User: Which surface of the DUF370 domain-containing protein from Clostridiaceae does this antibody Fv cover?

Target sequence: MFLHLGENVAIPIKDIIGIFDIDSSMYGSDTAQFLRLAEEDGFVERITKEKPKSFVIAEVNKKSKIYLSQISSATLTKRSGIDYDL

Starting design: VH: QVQLVQSGAEVKETGESLNISCKVSGNNFTRYYVSWVRQMPGNGLEWMGRINPGNSDTNYRPSFQGHVTISADKSTSTAYLQWRSLKASDTAMYYCARIGGFPPNLGGLFNNLGIWGQGTMVTVSS VL: EIVMTQSPLTLPVTPGAPASISCRSSQSVRNAFGLTVLDWYLQKPGQSPQLLIYLVSRQASGVPDRFSGSGSGTDFTLKISRVEAEDVGVYYCMQSVQGPDFGQGTRLEIK

Backbone model:
């Protein structure tokens, strides 16, 4: 089972740790700093040049990755069927 | 690859001061919390506190607040655990630990302790 | 403070047999992002602790597939499908919603 993150990028659902909204007030400006630092350290894959709406944290091939997607976290979560009551 | 190398074993007397160190190899020292964990002889693990090395903000378990000081030196990529006045009950193994293999998360997304130092044994005689 | 209670405290196991360790939290260990931040650590004799499982069920890098984690709410379980001699040591659960807090440890022994 794969989740499409936009463009031609898809990842196995089993590799997904979490799907998060970028603009959520829950983590405020700290989200921008977190993502910027993660990108500087080479953990981020931008799916498109458009402004992202979500970020997806995954462990792909035993490496941590963050995908920035233009698809909303609500839409990605619904399509994934992932139960966040972990 | 990140390694946490701690200072050597210490034998001290009650009332003395002590500073033990944890040097973090590799990049990004300021981007990851460093935690200290105590293990008293024959006992389990006990989280003591952590520091954000980027801004020196600390969080302590209440039972350790005021007894120890956690600090960091950005220029040497080293975190410290310090006592002004040791007690016999401070006899323990002390570990530093950091999250391993994940993007920086100073905002508290999750903080598993994936990378551990080798430990520093502190013996305090009464 | 979240009290983490492990059972059993000592677990003698025949080599090759399965093992199961329980961890119960005094309150939810789910953080504001919706992640259940419950980890398992192993401390082998004379060694530093090592991370085995994070986020309830995810194996850390280099951890054998015989180790698995499960649970929800406040009840969590670490399982070893076939215990090997190298698995001897003390197992700790840990929550990191706040604190963090470790369980008191479960000593796994070969009998």

Reply: It covers a largely hydrophobic patch, formed by the target's helical F34 and L37, loop residue F43, and strand residues I17, F20, I57 and I66. VH CDR-H3 lies across it, CDR-H1 meets the target's acidic E40 and D41, and VL takes the side around target I17, F20 and Y27.

Numbering is sequential along each chain, and residues without a VH or VL label belong to the target. All structures and effects on binding are computed estimates, untested by experiment. Each variant is compared with the working design, the best so far.

User: What happens with VH R31E/G101Y and VL A32L/R58K?

Reply: The variant ranks far lower, with no reliable pose. VH R31 originally forms salt bridges with E40 and D41, so glutamate there could bring repulsion. VL R58 also loses the side chain that hydrogen-bonds to the K14 and I16 backbone, but neither mutation can be singled out.

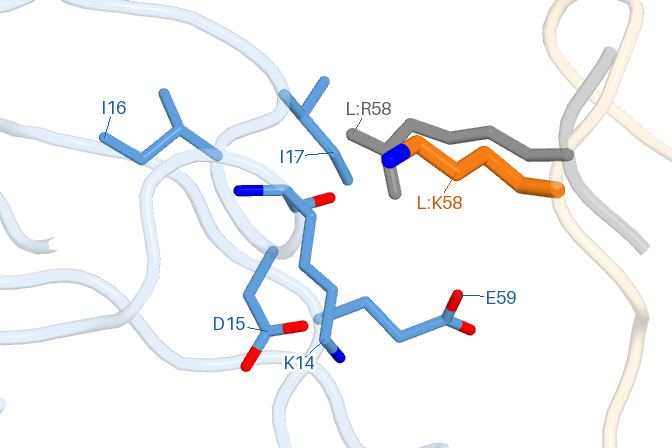
VL R58K is shown near target K14, I16 and I17, with the old side chain gray, the new one orange and target residues blue. These views use one predicted model apiece and draw its polar contacts as dashes; the text counts only contacts that most of the models share.

User: And VH F110Y, in CDR-H3?

Reply: It ranks about the same. The phenylalanine has no consistent target contact and the tyrosine only grazes I17, so the added hydroxyl seems to find little use.

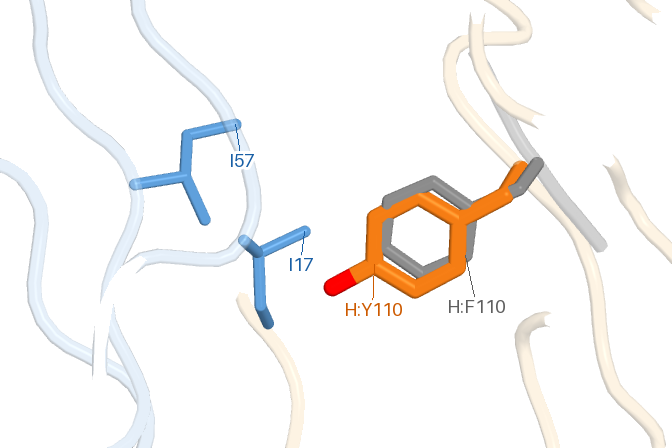
VH F110Y appears with target I17 and I57.

User: How does VH R31Y/F102I/N105H with VL R30P fare?

Reply: It ranks much lower, and its placement is uncertain. It removes VH R31's charge, VH F102's ring against S64, and VL R30's means of hydrogen-bonding to the Y84 backbone. Proline may also distort CDR-L1, though the effects cannot be separated.

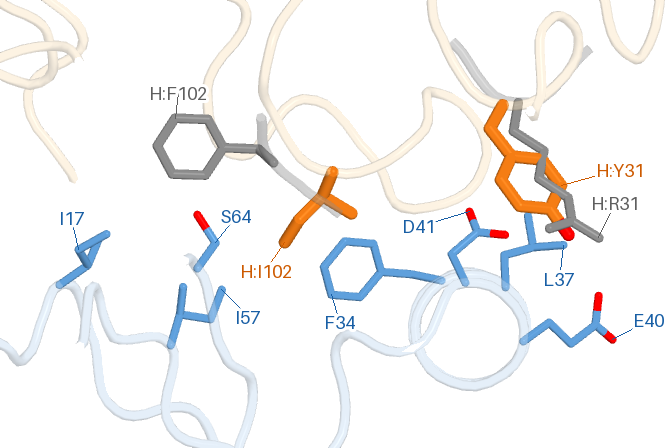
VH R31Y/F102I is overlaid on the earlier pose, near target L37, E40, D41 and S64.

User: What about VL V56I, in CDR-L2?

Reply: The ranking holds level. Neither side chain keeps a steady hold on the target, so the extra carbon probably has nothing to pack against.

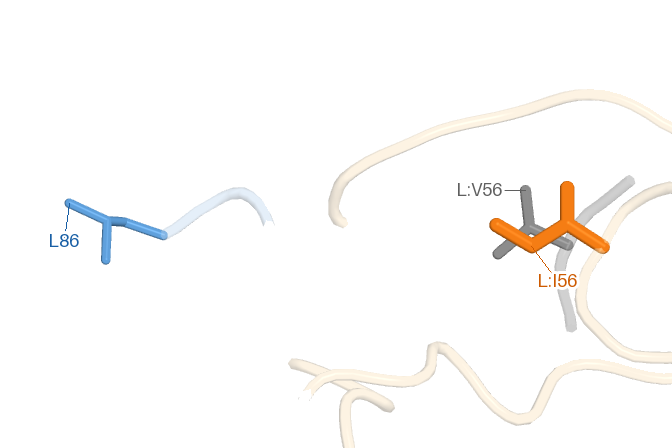
VL V56I is drawn with target L86.

User: And VL R58F, in the same loop?

Reply: It ranks about level. Phenylalanine gives up the backbone hydrogen bonds to K14 and I16 but still packs against I17 and adds E59. Elsewhere, VL R30 meets D85 and VL Q59 hydrogen-bonds to K62. Either the lost bonds matter little or the new contacts offset them.

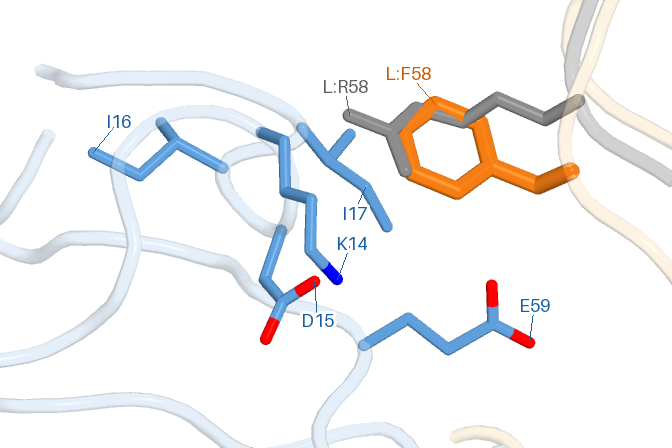
VL R58F sits beside target K14, I16, I17 and E59.

User: What comes of VH L109Y with VL A32G/L35Q/Y54V?

Reply: This one ranks far lower, without a dependable pose. In the working design, VH L109 rests on F34 and I57, VL L35 rests on F20, and framework residue VL Y54 hydrogen-bonds to E59. Adding polar groups to that hydrophobic surface while removing the E59 partner could account for the drop.

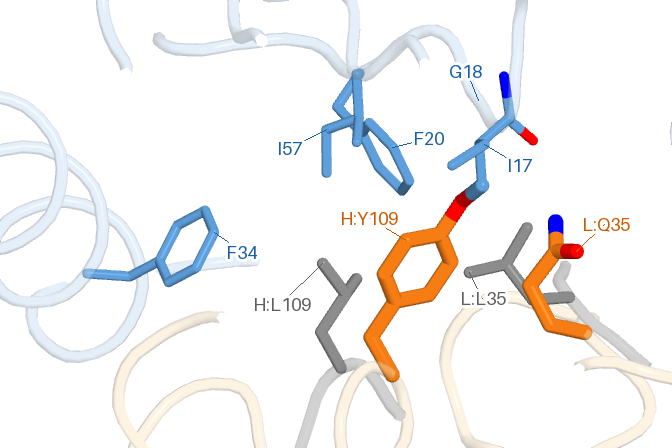
VH L109Y and VL L35Q are shown with target F20, F34 and I57.

User: What does VL G34T do in CDR-L1?

Reply: It leaves the ranking essentially unchanged. Both residues just brush Y84, and the loop apparently tolerates a branched side chain in place of glycine.

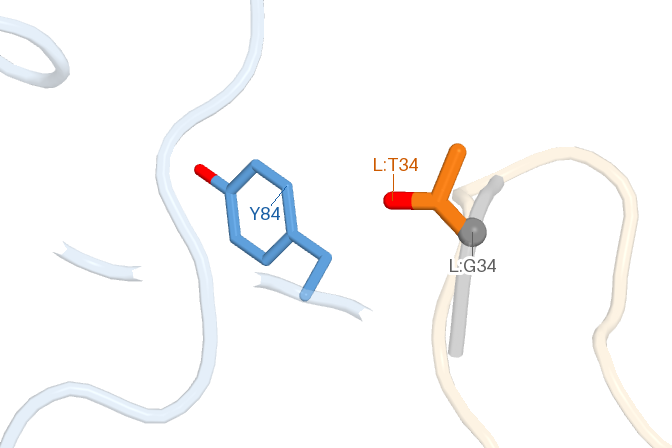
VL G34T is pictured beside target Y84.

User: And VH P104N, in CDR-H3?

Reply: It ranks much the same. Asparagine loses proline's packing on L37 and F43, while VH P103 leaves I66 and VL L35 leaves F20. However, VH F102 gains F34, F43 and I66, so its ring may compensate.

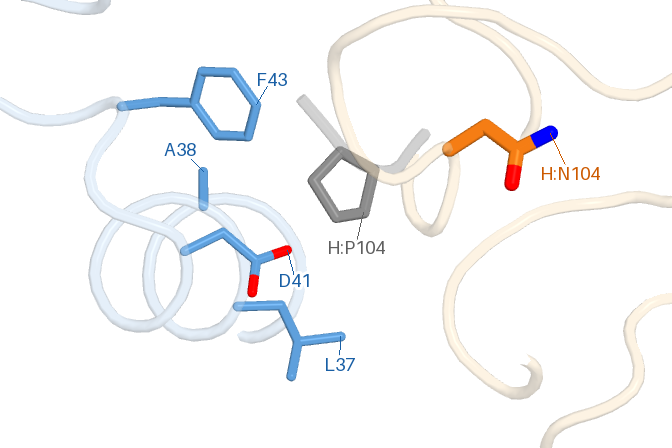
VH P104N appears near target L37, A38 and F43.

User: How about VH N28D/P104L with VL A32L/R58Q?

Reply: It ranks lower, and no convincing pose emerges. VH N28 lies at the edge of D41, where aspartate could be repelled. Single mutations at the other sites are tolerated, but they use different side chains, so the cause stays open.

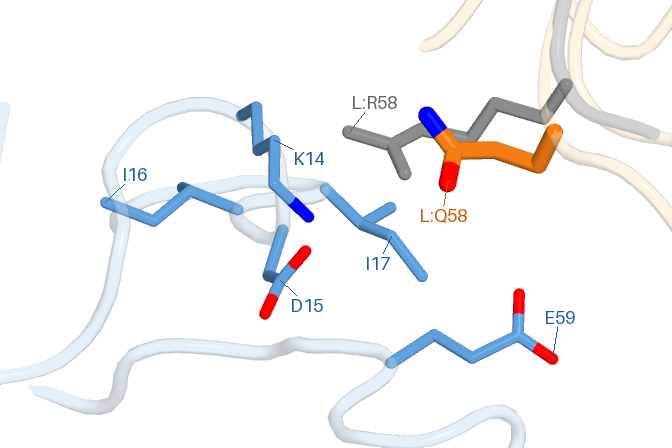
VL R58Q is drawn with target K14, I16, I17 and E59.

User: What about VL A32I alone?

Reply: There is no clear shift in rank. Like alanine, isoleucine only skims M26, so the added bulk appears to go unused.

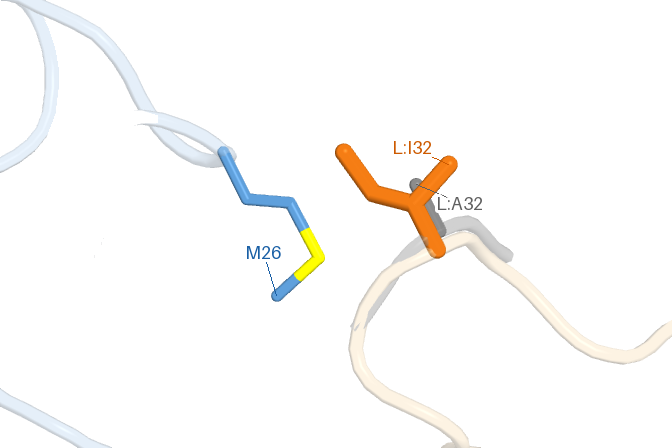
VL A32I is shown next to target M26.

User: And VH P104L/L109Y with VL G34Y/R58M?

Reply: The combination ranks lower, with an unreliable pose. Larger side chains replace VH P104, against L37 and F43, and VH L109, against F34 and I57. Crowding is plausible, but neither mutation is tested alone.

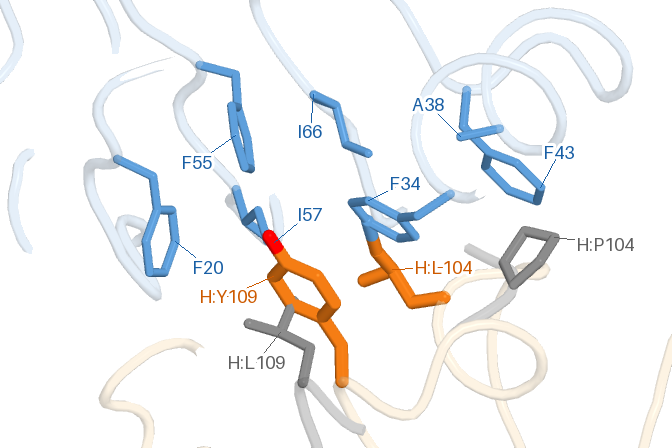
VH P104L/L109Y appears among target F34, F43, F55 and I57.

User: How does VL F33R do in CDR-L1?

Reply: It ranks on a par with the working design. Arginine keeps the packing on F20 and Y27, presumably through its long hydrocarbon stem, and adds a hydrogen bond to T31. An aromatic ring seems unnecessary here.

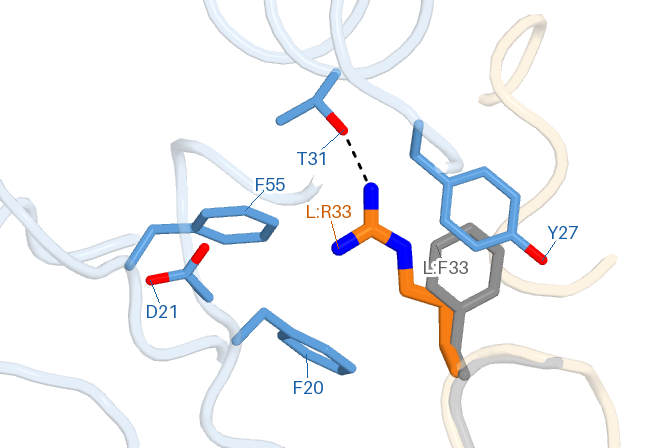
VL F33R is pictured with target F20, Y27 and T31.

User: What happens with VH N28S/R31H/N105G and VL T36I?

Reply: It ranks higher and becomes the working design. VH H31 replaces arginine's salt bridges with hydrogen bonds and packing on E40 and D41, and still rests on L37. VH S28 hydrogen-bonds to D41, which asparagine only grazed, and the unchanged VH Y32 joins it.

Meanwhile, VH G105 loses a faint touch on F34, and VL I36 loses threonine's hydrogen bond to the L86 backbone. The donors gathered around D41 are a plausible source of the gain, though no mutation is isolated.

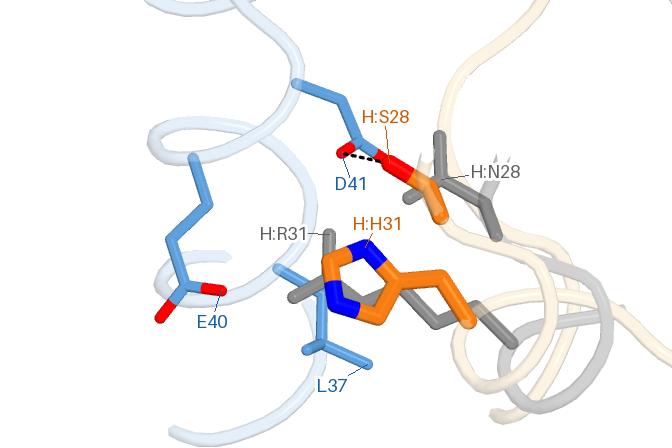
VH N28S/R31H is shown with target L37, E40 and D41.

User: And VL F33T on that background?

Reply: This ranks higher and is carried forward. Threonine still packs on F20 and Y27, and the main differences lie elsewhere: VH F102 gains F34 and F43, and VH Y32 packs on D41, while VH P103 leaves I66 and VH P104 leaves L37 and A38. The smaller side chain may let the Fv settle differently, but the local contacts do not explain the gain.

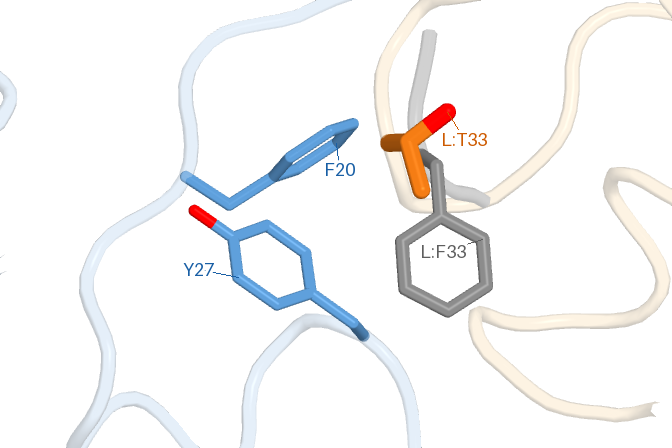
VL F33T sits by target F20 and Y27.

User: What about VH Y32N/P103E/G105N with VL L35F?

Reply: The variant ranks far lower and lacks a trustworthy pose. VH P103 normally packs on L37, A38 and F43, a nonpolar spot likely to suit glutamate poorly. Asparagine may also be too short to replace VH Y32 against D41. Any of the mutations could contribute.

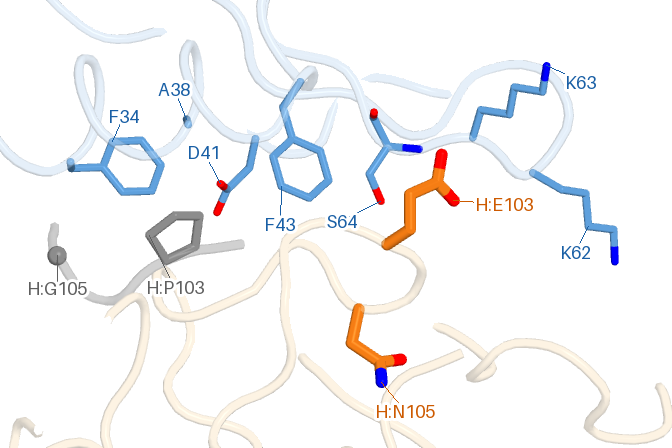
VH P103E/G105N is laid onto the earlier pose, near target F34, A38, D41 and F43.

User: And VH S28N/Y32F/L109I with VL T33N?

Reply: It ranks much lower. VH N28 and VH F32 only graze D41, losing the hydrogen bonds that the serine and tyrosine hydroxyls make. VL N33 keeps F20 and bonds to T31 but leaves Y27, as do VH L106 and VH G107.

VH I109 packs on F34, F55 and I57, where leucine by now only brushes F20. That extra packing apparently cannot make up for the losses at D41 and Y27.

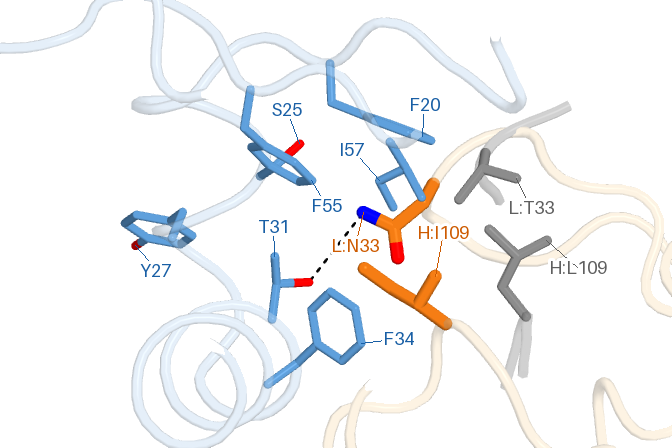
VH L109I and VL T33N are drawn with target F20, Y27, T31, F34, F55 and I57.

User: What does VL A32S do?

Reply: It ranks about the same. Serine packs on Y27 and hydrogen-bonds to its backbone, where alanine makes only glancing contact. VL R30 also gains L86 and VL L35 gains Y84, so added contacts do not guarantee stronger predicted binding.

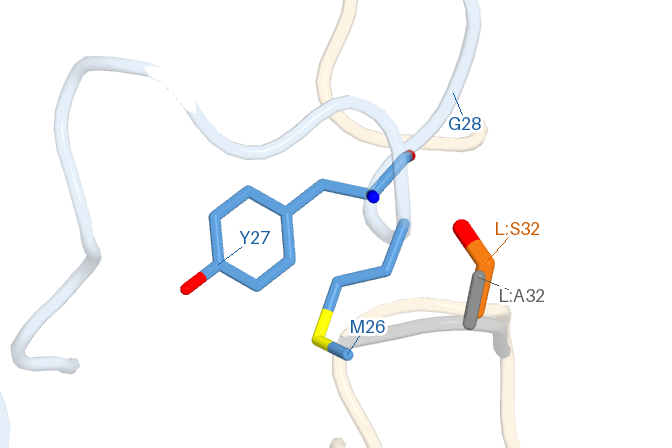
VL A32S appears with target M26, Y27 and G28.

User: And VL I36V?

Reply: The rank barely moves. Neither residue contacts the target consistently, which fits the small effect of trimming a carbon.

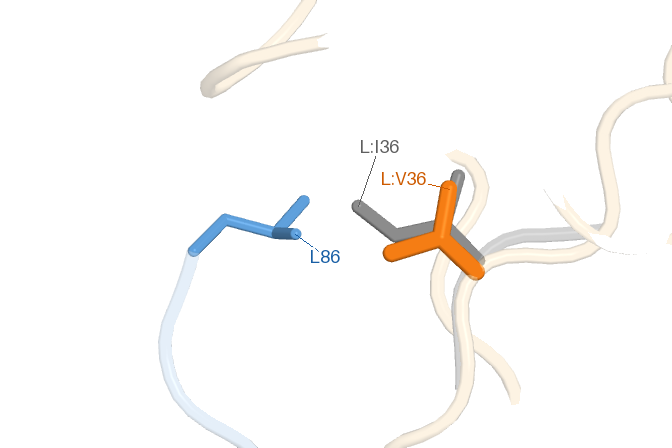
VL I36V is pictured with target L86.

User: Which design is best overall, and what does this target want?

Reply: The best carries VH N28S/R31H/N105G and VL F33T/T36I. It ranks far higher than the start, with moderate confidence in its predicted interface.

Final design: VH: QVQLVQSGAEVKETGESLNISCKVSGNSFTHYYVSWVRQMPGNGLEWMGRINPGNSDTNYRPSFQGHVTISADKSTSTAYLQWRSLKASDTAMYYCARIGGFPPGLGGLFNNLGIWGQGTMVTVSS VL: EIVMTQSPLTLPVTPGAPASISCRSSQSVRNATGLIVLDWYLQKPGQSPQLLIYLVSRQASGVPDRFSGSGSGTDFTLKISRVEAEDVGVYYCMQSVQGPDFGQGTRLEIK

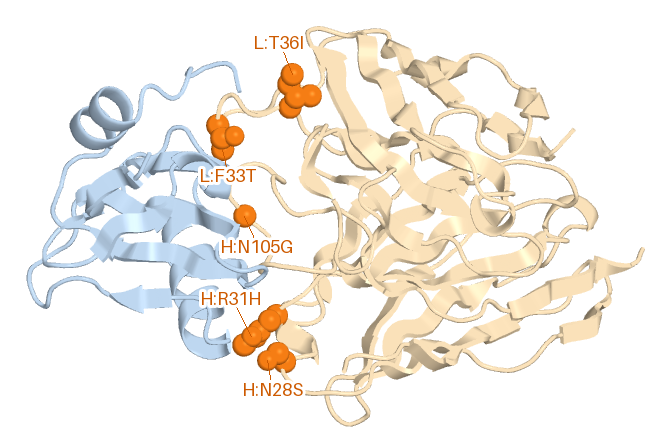
The final complex shows the target in pale blue and the binder in pale orange, with side chains that differ from the start as orange spheres.

At the target's acidic edge, the predictions favor hydrogen-bond donors: VH S28, H31 and Y32 around D41, with the histidine also reaching E40. Across the hydrophobic center they favor nonpolar CDR-H3 side chains. VH F102 covers F34, F43, I57 and I66, and VH P103 covers L37, A38 and F43. VH L106 packs on Y27, F34 and F55, and VH F110 on I17, F34 and I57. VH G107 adds a backbone hydrogen bond with Y27.

On the VL side, they favor a compact threonine at position 33 against F20 and Y27. VL Y54 hydrogen-bonds to E59, and VL R58 packs on I17, as phenylalanine also can. The tested single mutations at VL 32, 34, 36 and 56 make little difference.

The models argue against acidic side chains near E40 and D41, charge at VH 103, and giving up the contacts with D41 and Y27. These cautions come from combined mutations, so they apply less certainly to any one position.